Researcher: The target is a TfoX N-terminal domain-containing protein from Eubacteriales, possibly just one domain of it: MAQKELALYVAEQLAPLGEIRYIPMMGGWLFYYREKLIGGIYGDGFAVKDTSVSRRFMPECREEVWTDTPAALLPCTILEDSGKLCQMVREMYSELPEPKAKKTRKRRRTTNGI

The starting design is a 68-residue minibinder: QNFLDSLSKGEKERYLRIFRDFAGRQGLLTPEFKRKFEIARPNMLAVIPLSADYLTPDQMEDLNKELQ

Modelled complex:
Amino acid sequence: MAQKELALYVAEQLAPLGEIRYIPMMGGWLFYYREKLIGGIYGDGFAVKDTSVSRRFMPECREEVWTDTPAALLPCTILEDSGKLCQMVREMYSELPEPKAKKTRKRRRTTNGI
Amino acid sequence: QNFLDSLSKGEKERYLRIFRDFAGRQGLLTPEFKRKFEIARPNMLAVIPLSADYLTPDQMEDLNKELQ
Repeated sequence: MAQKELALYVAEQLAPLGEIRYIPMMGGWLFYYREKLIGGIYGDGFAVKDTSVSRRFMPECREEVWTDTPAALLPCTILEDSGKLCQMVREMYSELPEPKAKKTRKRRRTTNGI
Repeated sequence: QNFLDSLSKGEKERYLRIFRDFAGRQGLLTPEFKRKFEIARPNMLAVIPLSADYLTPDQMEDLNKELQ
């Protein structure tokens, strides 16, 4: 309940960017800008990818979310400032990873049994 | 209290199996991904952003359906 209300608010704050998509995942929410993950709601608020850009926009943020993982995130402290938030996400885009799993083809030519 | 604290040990193991099997079907079980998956596994919430870095939003929605 509360996480859905937060997800709607985050989406509203990001709306000026356009091309935002957010999906539920295991009681949280994933947020994408132009098909790249920008962050999400993973259990204690909105957090964004840890990049040189997000660190510059939030230089006072010293605490990382799940710092012992390969996908470190920063708590988003600028969520209430939609203009600044959108600018950060816009600038982050070039640093975000490209999805790599797009090559799966179930039918290489034809499947037997069809 | 976060979502992970509400899950039993068996539920966590089921979700991790679904993640790993789905990644295999997408061709993601490279040595690099497997290493990262093992690092993230003790904190199951970290598996979510790890998976989302490699999968498209459409693939994550497909995975989400399997988690149902």

How does it sit on the target?

Modeller: The structures and binding effects discussed here all come from computation, with nothing measured. The binder's F3, Y15, F19, M44, I48 and L67 gather around M26, a methionine in a target loop. Binder helix 3 lies across the target's L30, L37, Y42 and W66. Near that helix's end, D53 forms a salt bridge with target K49, and Y54 makes backbone hydrogen bonds with target K100 and A101. On helix 4, D58 and E61 pair with target R21, while N64 hydrogen-bonds to the backbone of target P24.

Researcher: Call the best design so far the parent, and compare each mutant with it. What does D to F at binder position 53 do?

Modeller: It gives a predicted gain and becomes the parent. Phenylalanine gives up the salt bridge but still touches target K49 and P97, and it also reaches L37 and L73. The added nonpolar contact probably outweighs the lost charge pair here.

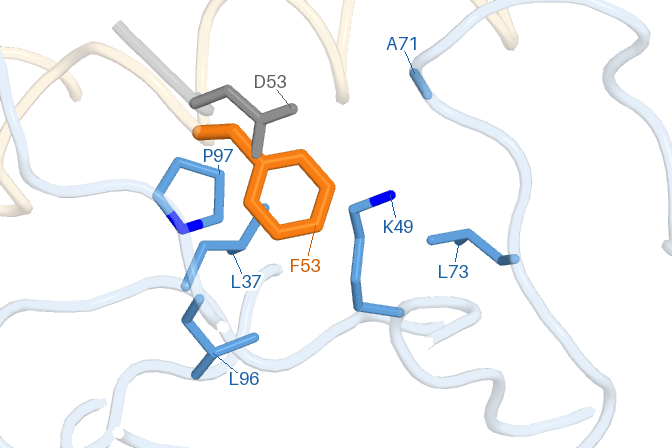
D to F at position 53, with the old side chain gray, the new one orange, and target residues including L37, K49, L73 and P97 blue. Here and below, any dashes link polar atoms that lie close in one sampled model; a bond that most other predictions lack is treated as absent in the text.

Researcher: And L to E at position 4?

Modeller: Predicted binding is reduced, so leucine stays. From the binder's opening loop it rests against target M26, whereas glutamate finds no lasting partner. A charged group is presumably a poor neighbor for that greasy side chain.

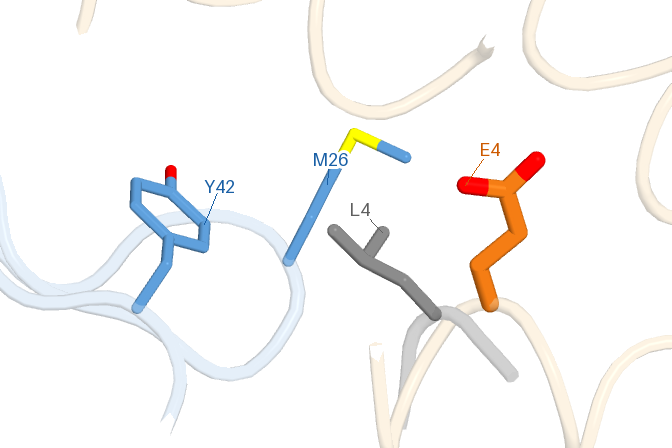
L to E at position 4, with target M26 and Y42.

Researcher: What about N to G at position 43?

Modeller: That is predicted to be deleterious and is dropped. Neither residue holds a contact with the target from this loop before helix 3, yet the binder's L4, F19 and M44 all lose target M26. Glycine's flexibility may loosen that cluster indirectly.

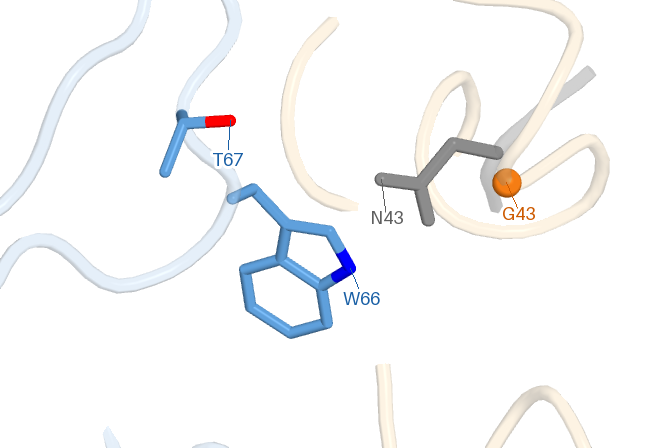
N to G at position 43, with target W66 and T67.

Researcher: How does K to Q at position 36 fare?

Modeller: It is computed to be unfavorable, and the parent stands. The helix 2 lysine leans on target P70, while glutamine only grazes T69 and P70. Binder M44 also leaves target M26. Lysine's longer hydrocarbon stem may suit the proline ring better.

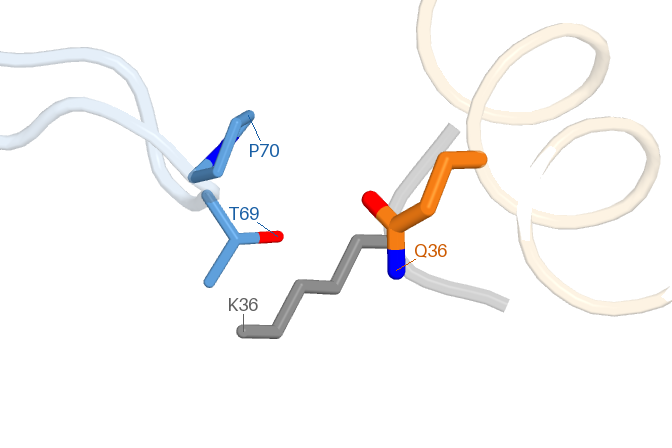
K to Q at position 36, with target T69 and P70.

Researcher: What happens with A to F at position 52?

Modeller: Predicted binding is improved, and this mutant is carried forward. Alanine on helix 3 touches target L30 and L37, whereas the ring spans M25, M26, L30 and W66. The pose shifts: binder F3 moves to target Y42 and W66, and it leaves target M26, as do binder L4 and F19. The benefit plausibly comes from covering more hydrophobic surface in this arrangement.

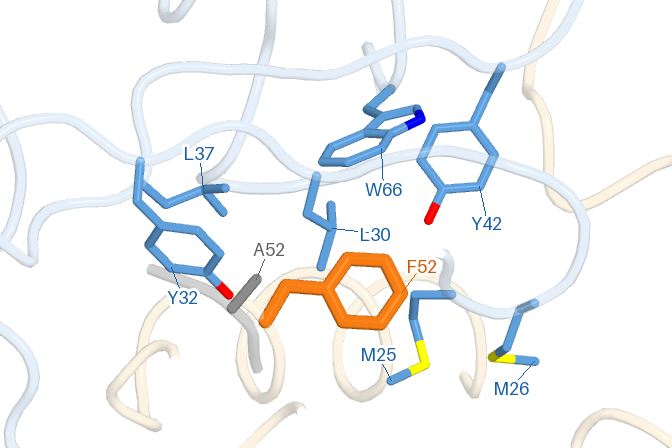
A to F at position 52, with target residues including M25, M26, L30, L37 and W66.

Researcher: With F52 and F53 in the parent, what does N to Y at position 64 do?

Modeller: It brings a predicted loss and is not kept. Tyrosine lies against target P24 and M25 but lacks asparagine's hydrogen bond to the P24 backbone. The binder also repositions, taking F52 off target W66. Ring contact seems not to repay the missing bond.

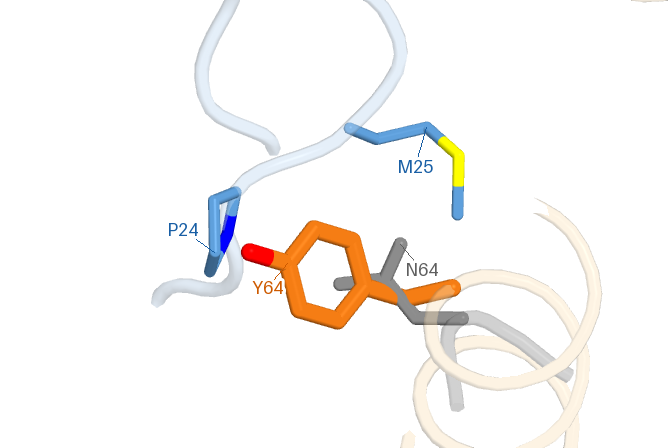
N to Y at position 64, with target P24 and M25.

Researcher: Take F to I at position 52 together with Q to W at position 59.

Modeller: The pair is predicted to be strongly harmful, so the parent remains. There, F52 sits in the hydrophobic patch around target M26, and Q59 on helix 4 just brushes target A101. The mutant cannot be placed reliably on the target, so its contacts are unknown and neither substitution can be blamed alone.

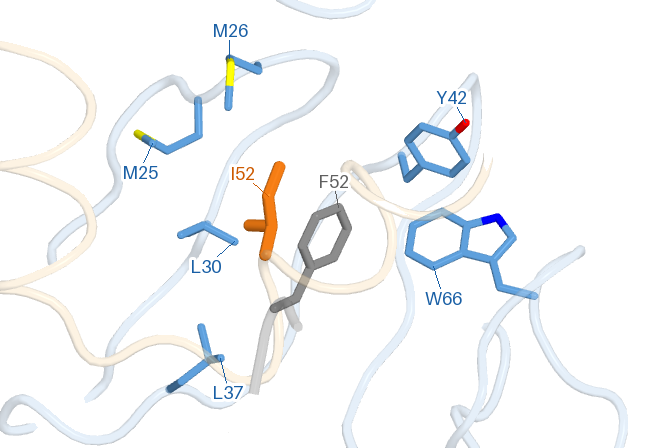
F to I at position 52, with target residues including M25, M26, L30 and W66.

Researcher: And R to E at binder position 25?

Modeller: That is a large predicted loss, and arginine stays. This helix 1 residue has no persistent target contact in the parent, and the mutant's placement is uncertain, so contacts do not explain the result. Reversing the charge might disturb the binder's own fold, but that is conjecture.

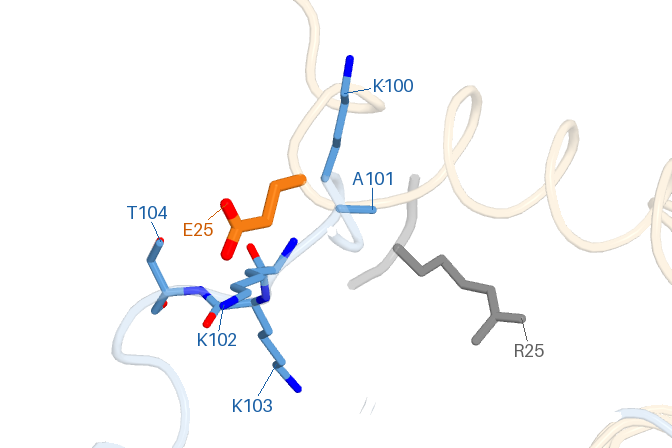
R to E at position 25, with the mutant overlaid on the parent's pose and target K100 through T104 drawn.

Researcher: What about D to I at position 58?

Modeller: It is computed to be highly unfavorable and is discarded. Aspartate forms a salt bridge with R21 on a target strand, which isoleucine hardly reaches and cannot neutralize. The pose changes too, with binder F3 and F52 leaving target W66. That charge pair probably helps hold helix 4 in place.

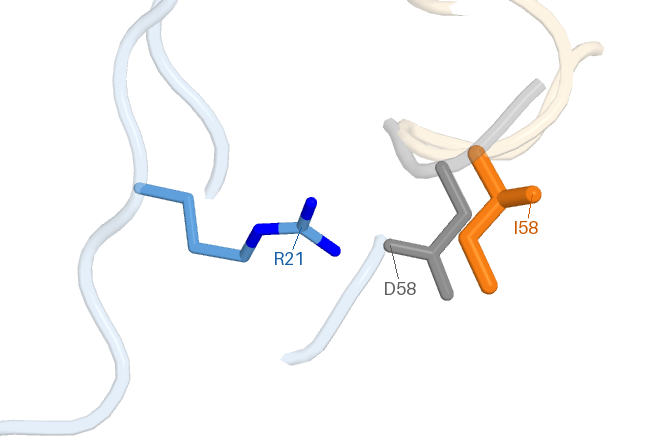
D to I at position 58, with target R21.

Researcher: How about P to I at position 49, combined with F back to D at position 53?

Modeller: Together they are predicted to be beneficial, giving a parent with I49, F52 and D53. Proline on helix 3 touches target W66 and T69. Isoleucine instead meets target K49, A72 and L73, with a backbone hydrogen bond to that lysine. D53 gives up the ring's contacts with target L37 and A71 but restores the salt bridge to K49. The binder shifts, bringing F3 and L4 back to target M26. This comparison alone cannot divide the credit.

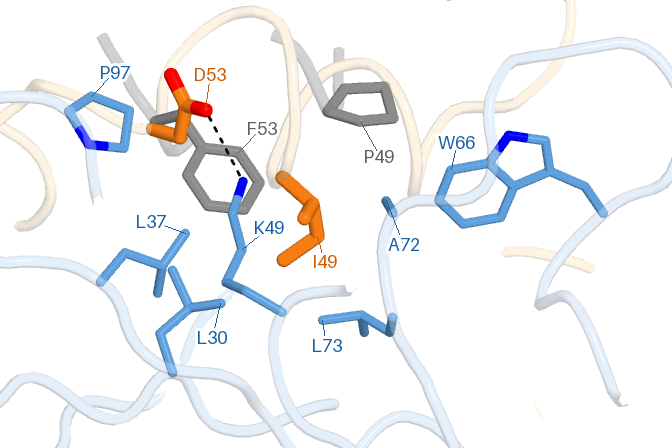
P to I at position 49 and F to D at position 53, with target residues including L37, K49, A72, L73 and P97.

Researcher: On this parent, what does N to Y at position 64 do?

Modeller: Predicted binding is sharply reduced, so asparagine is retained. Tyrosine again touches target P24 and M25 without the backbone hydrogen bond. No other contacts change this time, which strengthens the inference that the bond matters.

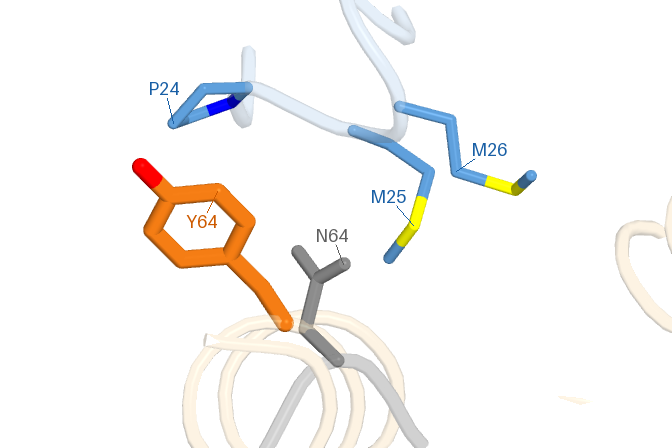
N to Y at position 64, with target P24, M25 and M26.

Researcher: And I to K at position 39 with N to E at position 64?

Modeller: This mutant is predicted to be severely deleterious and is set aside. Isoleucine on helix 2 rests on target P70, a contact lysine does not maintain. Glutamate stays beside target P24 and M25 but, unlike asparagine, has no side-chain amide to donate a hydrogen bond to a backbone carbonyl. That fits the tyrosine results, although either substitution could contribute.

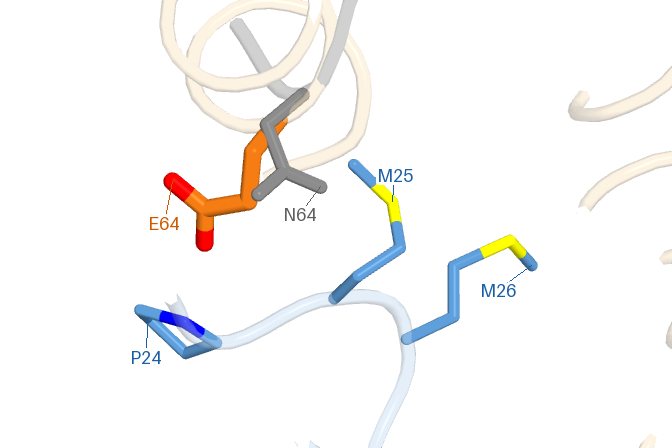
N to E at position 64, with target P24, M25 and M26.

Researcher: What comes of F back to A at position 52?

Modeller: The reversal is predicted to be helpful and is adopted. In the parent's current pose the ring no longer has a stable hold on the target, whereas alanine tucks against target L37. Binder I49 also gains L37, though it loses its backbone hydrogen bond, and binder I48 gains target Y42. The bulk that helps alongside binder P49 and F53 appears to get in the way alongside I49 and D53.

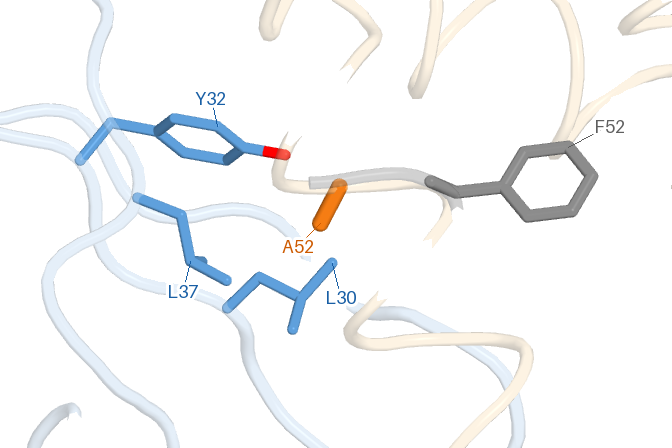
F to A at position 52, with target L30, Y32 and L37.

Researcher: What does P to V at position 57 do?

Modeller: It is predicted to be neutral, so proline stays. At the start of helix 4, both residues touch target R21 and Y32, and valine trades E35 for I23. Either compact nonpolar side chain seems adequate.

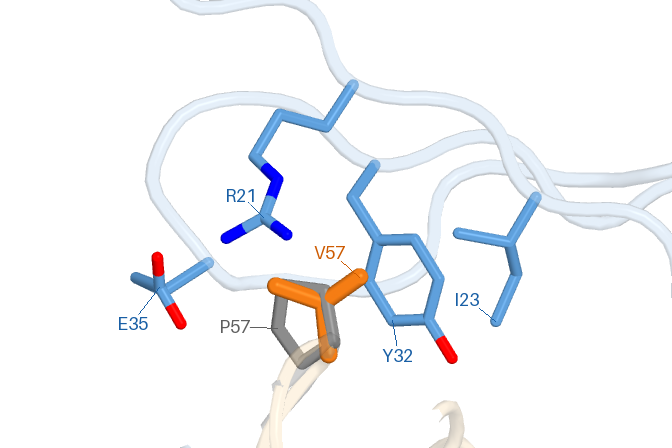
P to V at position 57, with target R21, I23, Y32 and E35.

Researcher: And L to V at position 50?

Modeller: Predicted binding is essentially unchanged, and the parent is kept. Both side chains reach target P70 from helix 3, so leucine's extra length apparently adds little.

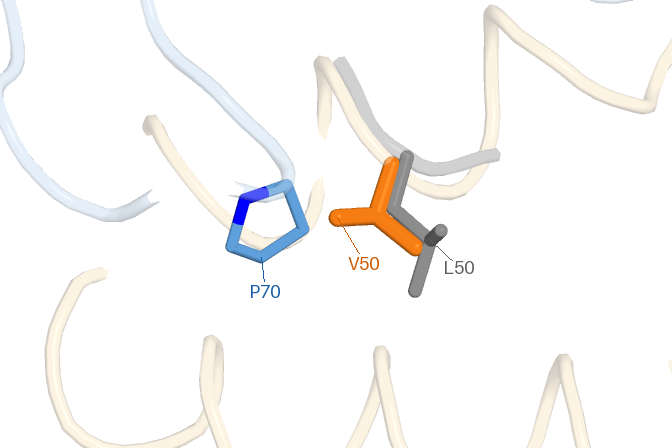
L to V at position 50, with target P70.

Researcher: How about Q to K at binder position 26?

Modeller: That is predicted to be harmless, with no advantage to carry forward. Glutamine on helix 1 skims target A101, and lysine settles against it more fully, while binder Q59 gains a hydrogen bond to the backbone of target K102. These additions along the target's loop seem to count for little.

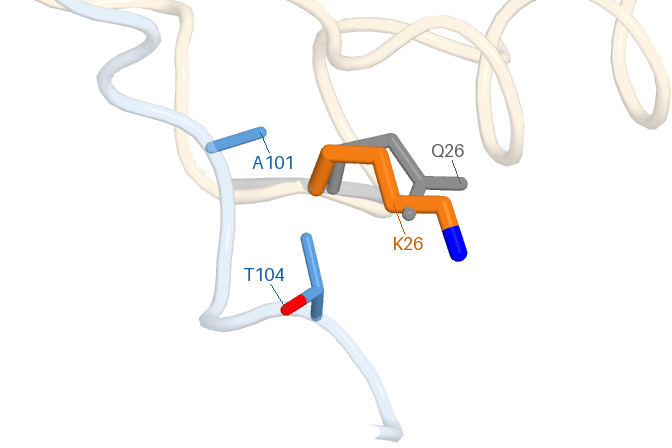
Q to K at position 26, with target A101 and T104.

Researcher: What about E to L at position 61?

Modeller: There is no clear predicted gain or loss, so glutamate remains. Leucine keeps the contact with target I23 but forfeits the salt bridge to R21. That bridge looks dispensable, perhaps because binder D58 still pairs with the same arginine.

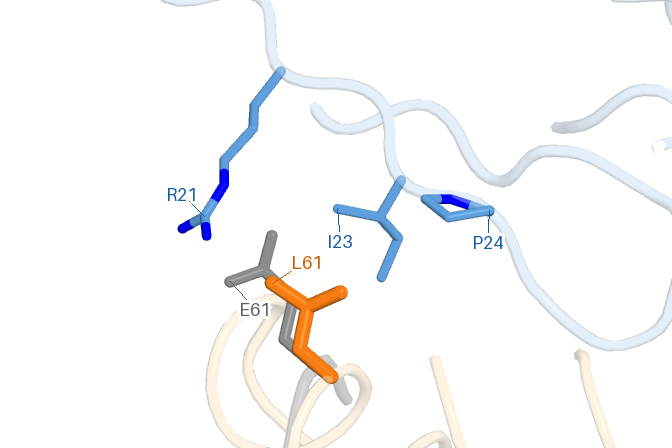
E to L at position 61, with target R21, I23 and P24.

Researcher: Which design comes out best overall?

Modeller: The one produced by returning position 52 to alanine: QNFLDSLSKGEKERYLRIFRDFAGRQGLLTPEFKRKFEIARPNMLAVIILSADYLTPDQMEDLNKELQ

Its predicted binding is greatly improved over the start, and its modelled interface is confident. Because positions 52 and 53 both revert, it differs from the start only by P to I at position 49, which isolates that substitution as the source of the net gain. Isoleucine sits against target L37, A71 and L73. It probably fills that patch better than proline, and it may also suit the helix better.

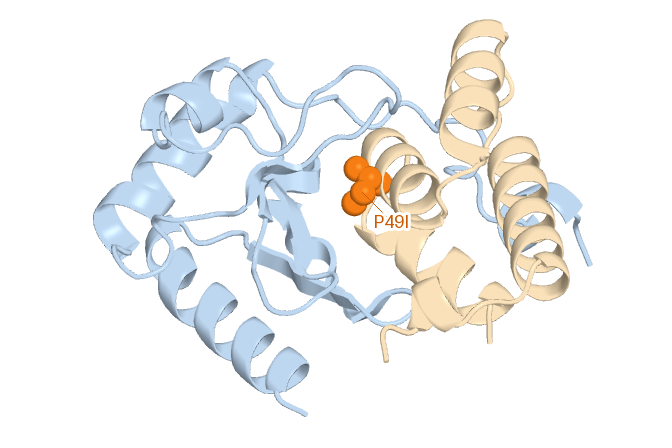
The whole final complex, with the target pale blue, the binder pale orange, and the side chain from P to I at position 49 as orange spheres.

Researcher: So what does this target want from a binder?

Modeller: The predictions favor a hydrophobic cluster around target M26, supplied by binder F3, L4, Y15, F19, M44, I48 and L67, and an aliphatic side chain at position 49 against target L37 and L73. With I49 and D53, they favor a small residue at 52. Position 53 can meet target K49 with an acid or a ring, but the ring's advantage is seen only alongside binder P49.

Among polar contacts, they favor asparagine at 64 for the target's P24 backbone and aspartate at 58 for target R21, and the best design retains Y54's backbone pairing with target K100 and A101. Binder positions 26, 50, 57 and 61 each tolerate the substitution tried. The predictions argue against glutamate at 4 or 25, glycine at 43, glutamine for lysine at 36, and giving up the polar bonds at 58 or 64. They support added bulk only where the neighboring residues and the pose give it a surface to meet.